# Side-chain replacements in a minibinder against a bacterial nuclear transport factor 2 family protein

The binder covers an aromatic pocket and its flanking loops on the target, a bacterial nuclear transport factor 2 family protein. All structures and binding outcomes here are computed predictions, and none comes from an assay.

Target sequence: MRLRSTFLSLSTTAAILFSGSSTASTPKLNEEIKAADNAFFSAFNSCDIEKIANLFSKDLEFYHDISGLKGYEENIIATKELCARNLGLTRTLNEDSHRVFPVKNFGAIQVGEHTFCHEVNGVNDCGTFDFTHIWKQTEDGWRLYRVVSYGH

Starting binder, 64 residues: YDEEELEAYRRELKRIRRRYPEEFASGSVDFEAVLRYMKRKFPGFDPELVEGMMALFILLSDIF

Co-folded model of the target and the binder:
Amino acid sequence: MRLRSTFLSLSTTAAILFSGSSTASTPKLNEEIKAADNAFFSAFNSCDIEKIANLFSKDLEFYHDISGLKGYEENIIATKELCARNLGLTRTLNEDSHRVFPVKNFGAIQVGEHTFCHEVNGVNDCGTFDFTHIWKQTEDGWRLYRVVSYGH
Amino acid sequence: YDEEELEAYRRELKRIRRRYPEEFASGSVDFEAVLRYMKRKFPGFDPELVEGMMALFILLSDIF
Repeated sequence: MRLRSTFLSLSTTAAILFSGSSTASTPKLNEEIKAADNAFFSAFNSCDIEKIANLFSKDLEFYHDISGLKGYEENIIATKELCARNLGLTRTLNEDSHRVFPVKNFGAIQVGEHTFCHEVNGVNDCGTFDFTHIWKQTEDGWRLYRVVSYGH
Repeated sequence: YDEEELEAYRRELKRIRRRYPEEFASGSVDFEAVLRYMKRKFPGFDPELVEGMMALFILLSDIF
């Protein structure tokens, strides 16, 4: 009986069972990344360009499913342009969707949903999007290193 | 504004994006031209609302 029992795909099934081995962050790392996220998007929501620019990594890469790959300078310019319109645009993290995974000796992966809203005279226009952020840990704190935004 | 009219506005922006996909992807879309068109098509909307809805639709594709 030639090897049918030996490749019952147990190894394949075992590989599927490892889906949970990517343990979510420690509570401490989760809170650190949430605090970094809050600091960045508080600056975004108040249009504090200097603070936003300091919270980007200089080698930022932003991967967007519509606009493609954009770097540090392009994101600074786009943020300035958006802020100059004075629209009161705000970003909110969906905290129930928030998950964090460590990147050994580097930083963290943040996954979730967020919502951007603009409100005028009681009319609320919003969009909810999936995102993945990679945060880099530096001597001066957390920096936004990679952004993957999709579902636009 | 009622929900039907807001949805018509959102559909029109999606239609424009589908019509000019390379311009949106490259960030070369003429924001002011699209803004003028949308203001004409939806003249009952507050101009700030029109601009904000467009900023959400267009500029966020370049930032977040």

Each step modifies the current lead, initially the starting binder, and its replacements carry forward only where stated.

## The fourth helix and its flanks

Step 1 is G52N+M53Q, in the binder's fourth helix, where G52 grazes target H118 and M53 rests against target D125. Predicted affinity falls. The variant has no reliable pose, and the two effects cannot be separated.

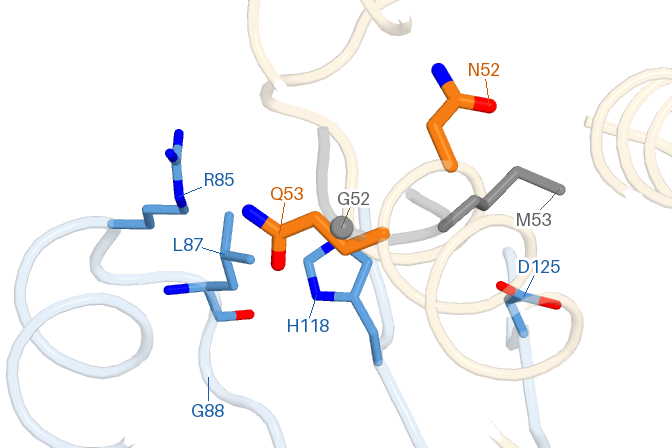
G52N+M53Q on the earlier pose near target H118 and D125, with old side chains gray, new ones orange and target residues blue. Throughout, dashed lines are the polar contacts of just the one model drawn; a bond that most other predictions lack is treated as absent in the text.

Step 2, G52T+F64M, changes the same glycine and the binder's terminal F64, which sits among target F40, F41, F44, F62 and F116. The modelled interaction gets weaker. No dependable pose emerges, but methionine may suit this pocket less well than a ring does.

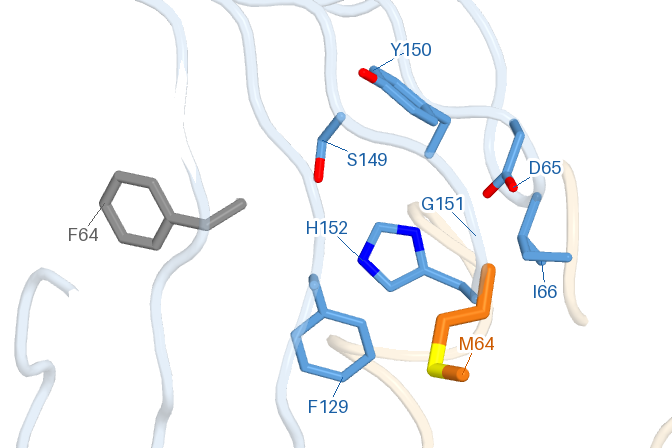
F64M on the earlier pose, near target F129, S149 and H152.

Step 3, E48F, replaces a fourth-helix glutamate that brushes target V120. By the model, the variant is less likely to bind. Its placement is uncertain, and so marginal a contact does not explain the loss.

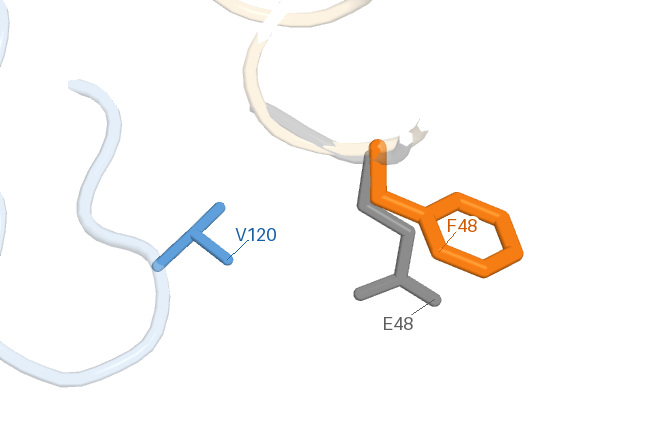
E48F on the earlier pose, beside target V120.

Step 4, L49F, alters the next residue, which lies against target loop residues V120 and V123. Predicted affinity rises, and the variant becomes the current lead. F49 keeps both contacts and reaches target D125, suggesting that the ring covers more of this edge. Elsewhere, binder F64 gains target V147, while binder I63 loses target A78.

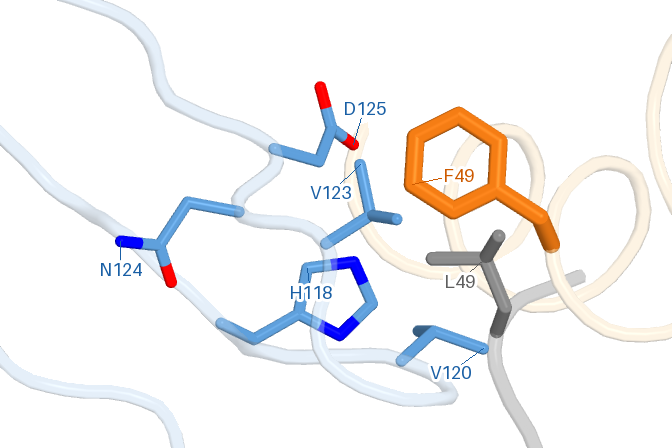
L49F with target V120, V123 and D125.

## The C-terminal segment and the first helix

Step 5 combines R17V+G52N+L59H+S61E. In the current lead, first-helix R17 touches target I66 and H152, and L59 lies against target L82 and R85. G52 makes a backbone hydrogen bond to target H118, as S61 does to target H64 and S67. The variant is predicted to bind far more weakly. It cannot be placed reliably, and no single replacement can be blamed.

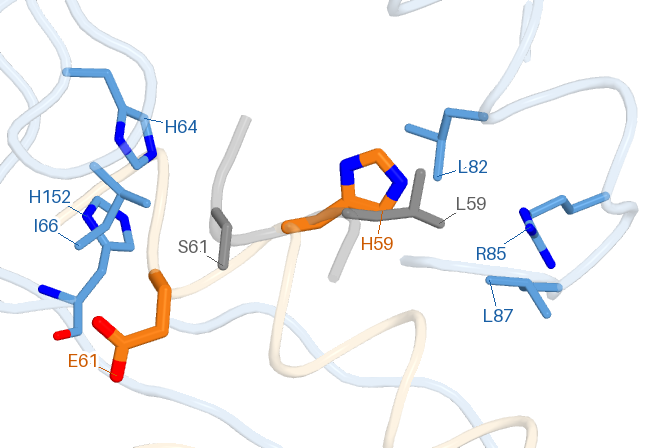
L59H+S61E on the earlier pose, near target H64, I66, L82 and R85.

Step 6 is Y1F+L60N+I63L+F64W. Binder Y1 touches target V123, L60 meets target F116 and F129, I63 makes a backbone hydrogen bond to target H64, and F64 occupies the pocket. Predicted affinity falls sharply. With several changes and no trustworthy pose, the cause is unresolved.

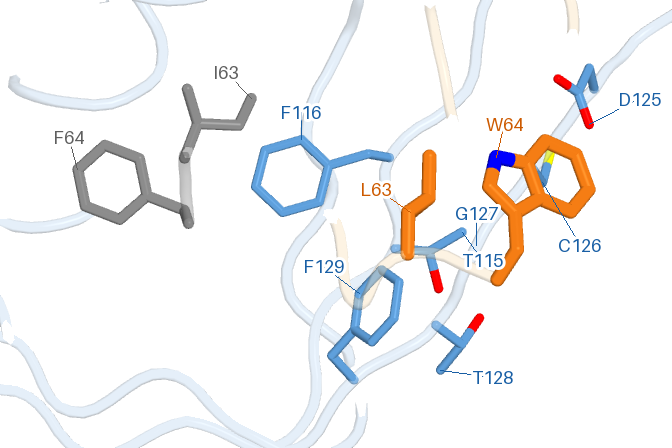
I63L+F64W on the earlier pose, with target F116, D125 and F129.

Step 7 is K14I+A25E+D46E+S61N. First-helix K14 skims target H152, and loop residue D46 hydrogen-bonds to target N121. Second-helix A25 lightly meets the target's I66 loop, which S61 also contacts. The modelled interaction gets much weaker. New contacts cannot be assigned, though disturbed polar pairings at the rim may contribute.

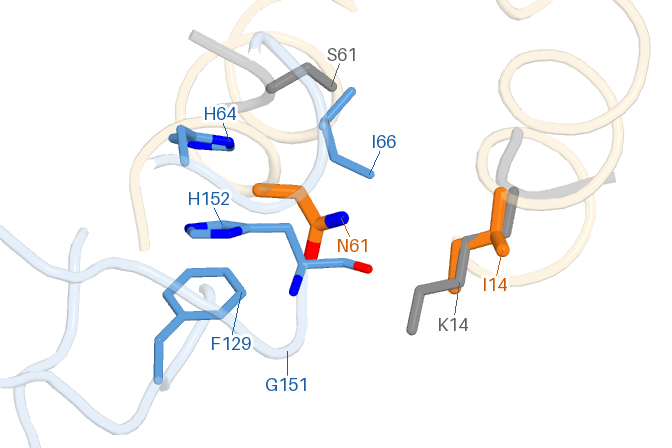
K14I+S61N on the earlier pose, near target H64, I66 and H152.

Step 8, S61Q, changes only the serine beside target H64, I66 and S67. Predicted affinity falls. Q61 retains the backbone hydrogen bonds and adds packing against target H64, and binder I63 regains target A78. However, binder E48, D62 and F64 lose their respective contacts with target N121, K70 and V147, so the longer side chain may shift the helix.

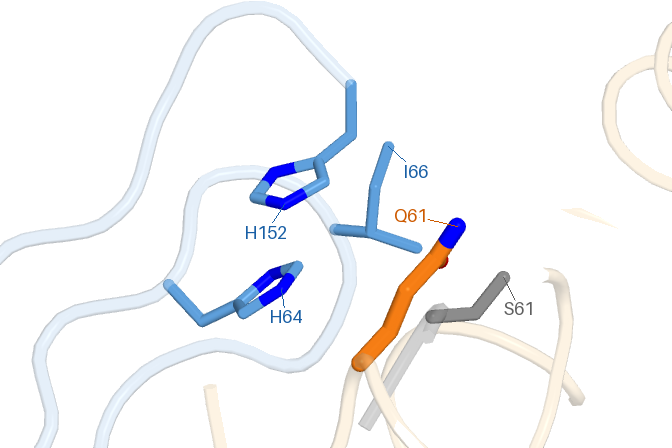
S61Q with target H64, I66 and H152.

Step 9, K14N+F49S+D62P+F64A, alters the lysine near target H152, the rings at target V120 and in the pocket, and an aspartate salt-bridged to target K70. By the model, binding is far less likely. No pose is secure, but losing both rings and putting proline in a helix are plausible causes.

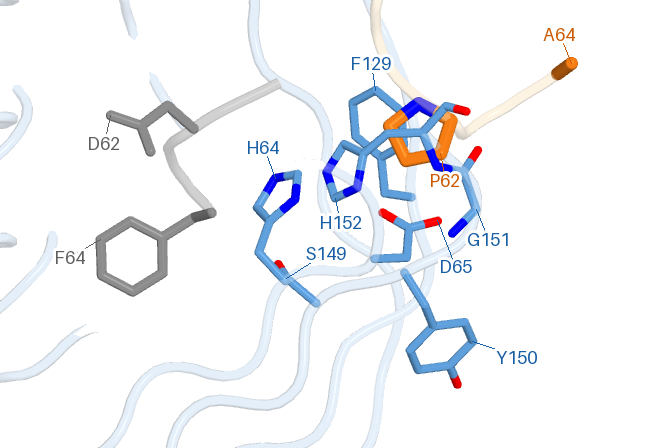
D62P+F64A on the earlier pose, near target H64, F129 and S149.

Step 10, K14L, isolates the lysine that skims target H152. The variant is predicted to bind much more weakly. Its placement is unclear, and that faint contact does not account for so large an effect.

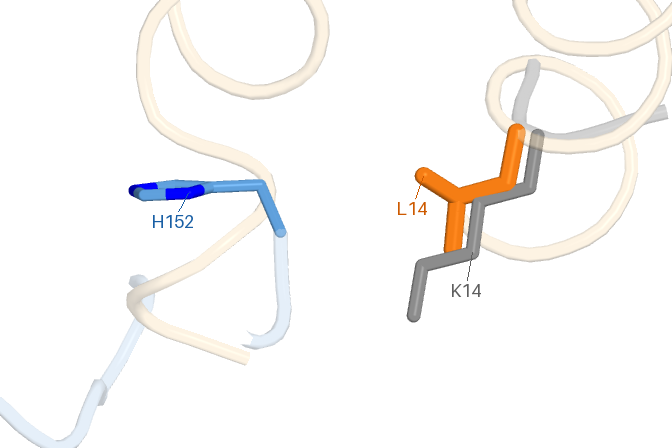
K14L on the earlier pose, beside target H152.

Step 11, I63W, enlarges the binder's penultimate residue, which has a backbone hydrogen bond to target H64. The modelled interaction gets weaker. The pose is doubtful, but an indole may be too bulky beside the target helix bearing A78 and L82.

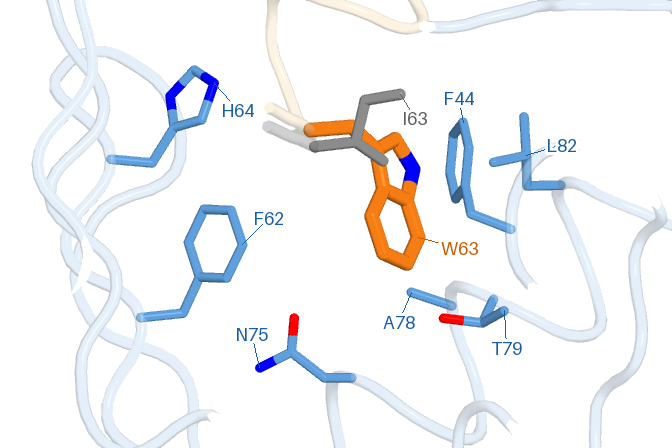
I63W with target F62, H64, A78 and L82.

Step 12, R17A+G52I, shortens the arginine touching target I66 and H152 and adds a branched side chain near target H118. Predicted affinity falls steeply. Lost arginine contacts or crowding at binder position 52 could be responsible, though no reliable pose supports either.

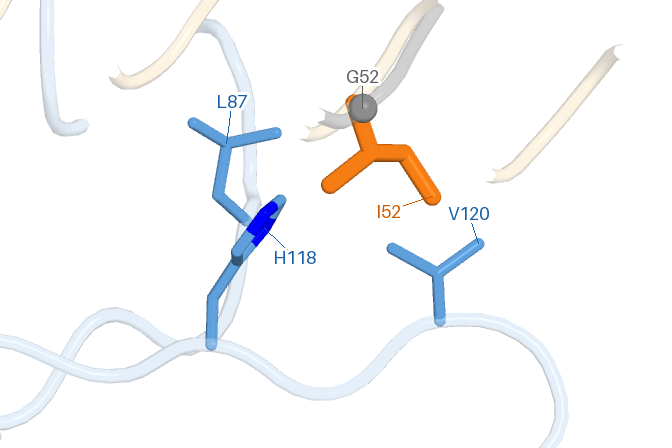
G52I on the earlier pose, near target L87, H118 and V120.

## The aromatic pocket and adjoining strands

Step 13, D62Q+F64W, replaces the aspartate paired with target K70 and the phenylalanine in the pocket. The variant is predicted to bind much more tightly and becomes the current lead. W64 keeps the surrounding target phenylalanines, reaches target F56 and adds a backbone hydrogen bond to target H152, while losing target H114, H133 and L144. Q62 gives up the salt bridge and makes a backbone hydrogen bond to target S67. The larger ring probably fills the pocket better, although its effect is not isolated and it does not rescue step 6.

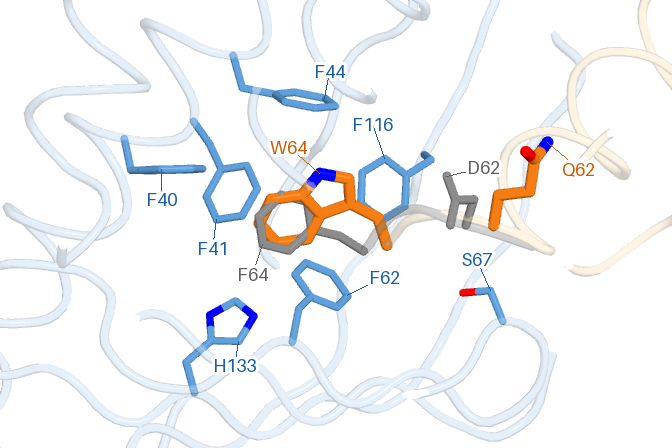
D62Q+F64W with target F40, F41, F44, F62, S67 and F116.

Step 14 is R10K+F49L+A55L+L56F. First-helix R10 forms a salt bridge with target D125, F49 covers target V120, V123 and D125, A55 has no steady partner, and L56 meets target L89, H118 and D125. Predicted affinity rises, and this variant carries forward as the current lead.

Binder F56 keeps the leucine's contacts and extends to target F116, C117 and C126, while L55 grazes target R85 and L87. K10 still bonds to the backbone of target C126, but K10 and L49 both lose target D125, and G52 loses its bond to target H118. Broader packing across the strands may outweigh these losses, though no replacement can be credited alone.

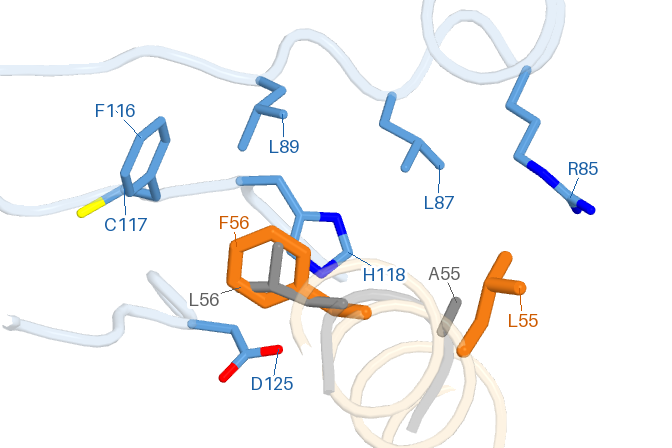
A55L+L56F with target R85, L87, L89, F116, C117 and H118.

Step 15 is L59G+L60S+I63T+W64Y. Binder L59 rests on target L82 and R85, L60 on target F116 and F129, and I63 on target A78, with W64 in the pocket. Predicted affinity is essentially unchanged, and the current lead stays. G59 and S60 shed packing, although S60 keeps the backbone hydrogen bonds. T63 and Y64 form new hydrogen bonds to target N75 and T79, respectively, which may compensate.

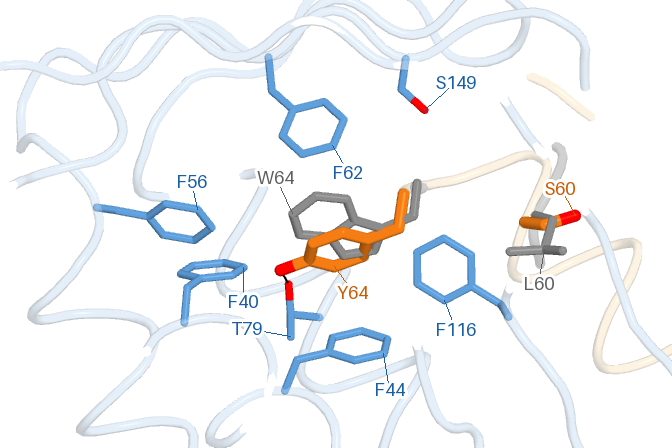
L60S+W64Y with target F44, F62, T79, F116 and S149.

Step 16, L59A+W64F, shrinks the leucine against target L82 and R85 and the tryptophan in the pocket. The modelled interaction gets far weaker. A59 only brushes target L82 and L87, F64 packs against just target F44 and F116, and binder L60 loses its bond to target H152. Since glycine at position 59 is tolerated in step 15, the likely cause is a less well filled pocket, or lost packing without new hydrogen bonds.

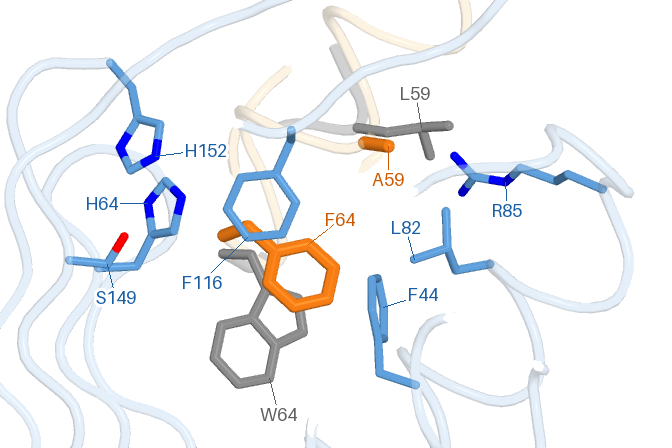
L59A+W64F with target F44, L82, R85 and F116.

Step 17, L60M+W64F, pairs the same pocket replacement with a change to the leucine on target F116 and F129. Predicted affinity falls. M60 preserves that packing but loses the backbone hydrogen bond to target H152, and binder F56 loses target C117. F64 again packs against only target F44 and F116, consistent with a preference for the larger ring.

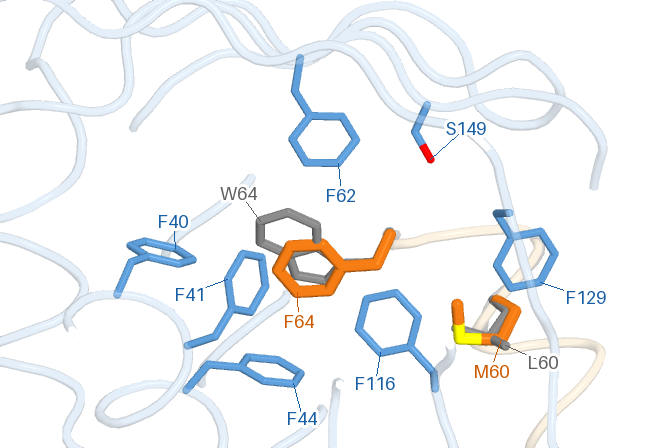
L60M+W64F with target F44, F116, F129 and S149.

## The interface as a whole

The best design is that of step 14, which is predicted to bind far more tightly than the start and differs from it by R10K+A55L+L56F+D62Q+F64W.

Final sequence: YDEEELEAYKRELKRIRRRYPEEFASGSVDFEAVLRYMKRKFPGFDPELVEGMMLFFILLSQIW

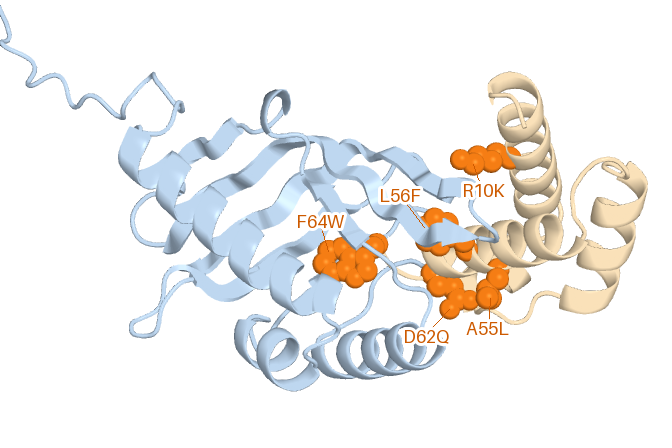
The final complex, with the target pale blue, the binder pale orange and side chains that differ from the start as orange spheres.

The predictions favor an interface carried by the binder's fourth helix and C-terminus. Position 64 suits a large aromatic residue: tryptophan, or tyrosine in a combination that adds hydrogen bonds to target N75 and T79. The best combination also has phenylalanine at 56 across the target's strands, glutamine at 62 and hydrophobic residues at 49, 59, 60 and 63, although the last three tolerate smaller or polar residues alongside Y64. Backbone hydrogen bonds to target H64, S149 and H152 accompany this packing.

The predictions disfavor the single binder replacements K14L, E48F, S61Q and I63W. On the less direct evidence of combined replacements, they also favor keeping binder R17 and G52 and avoiding a nonaromatic residue at position 64.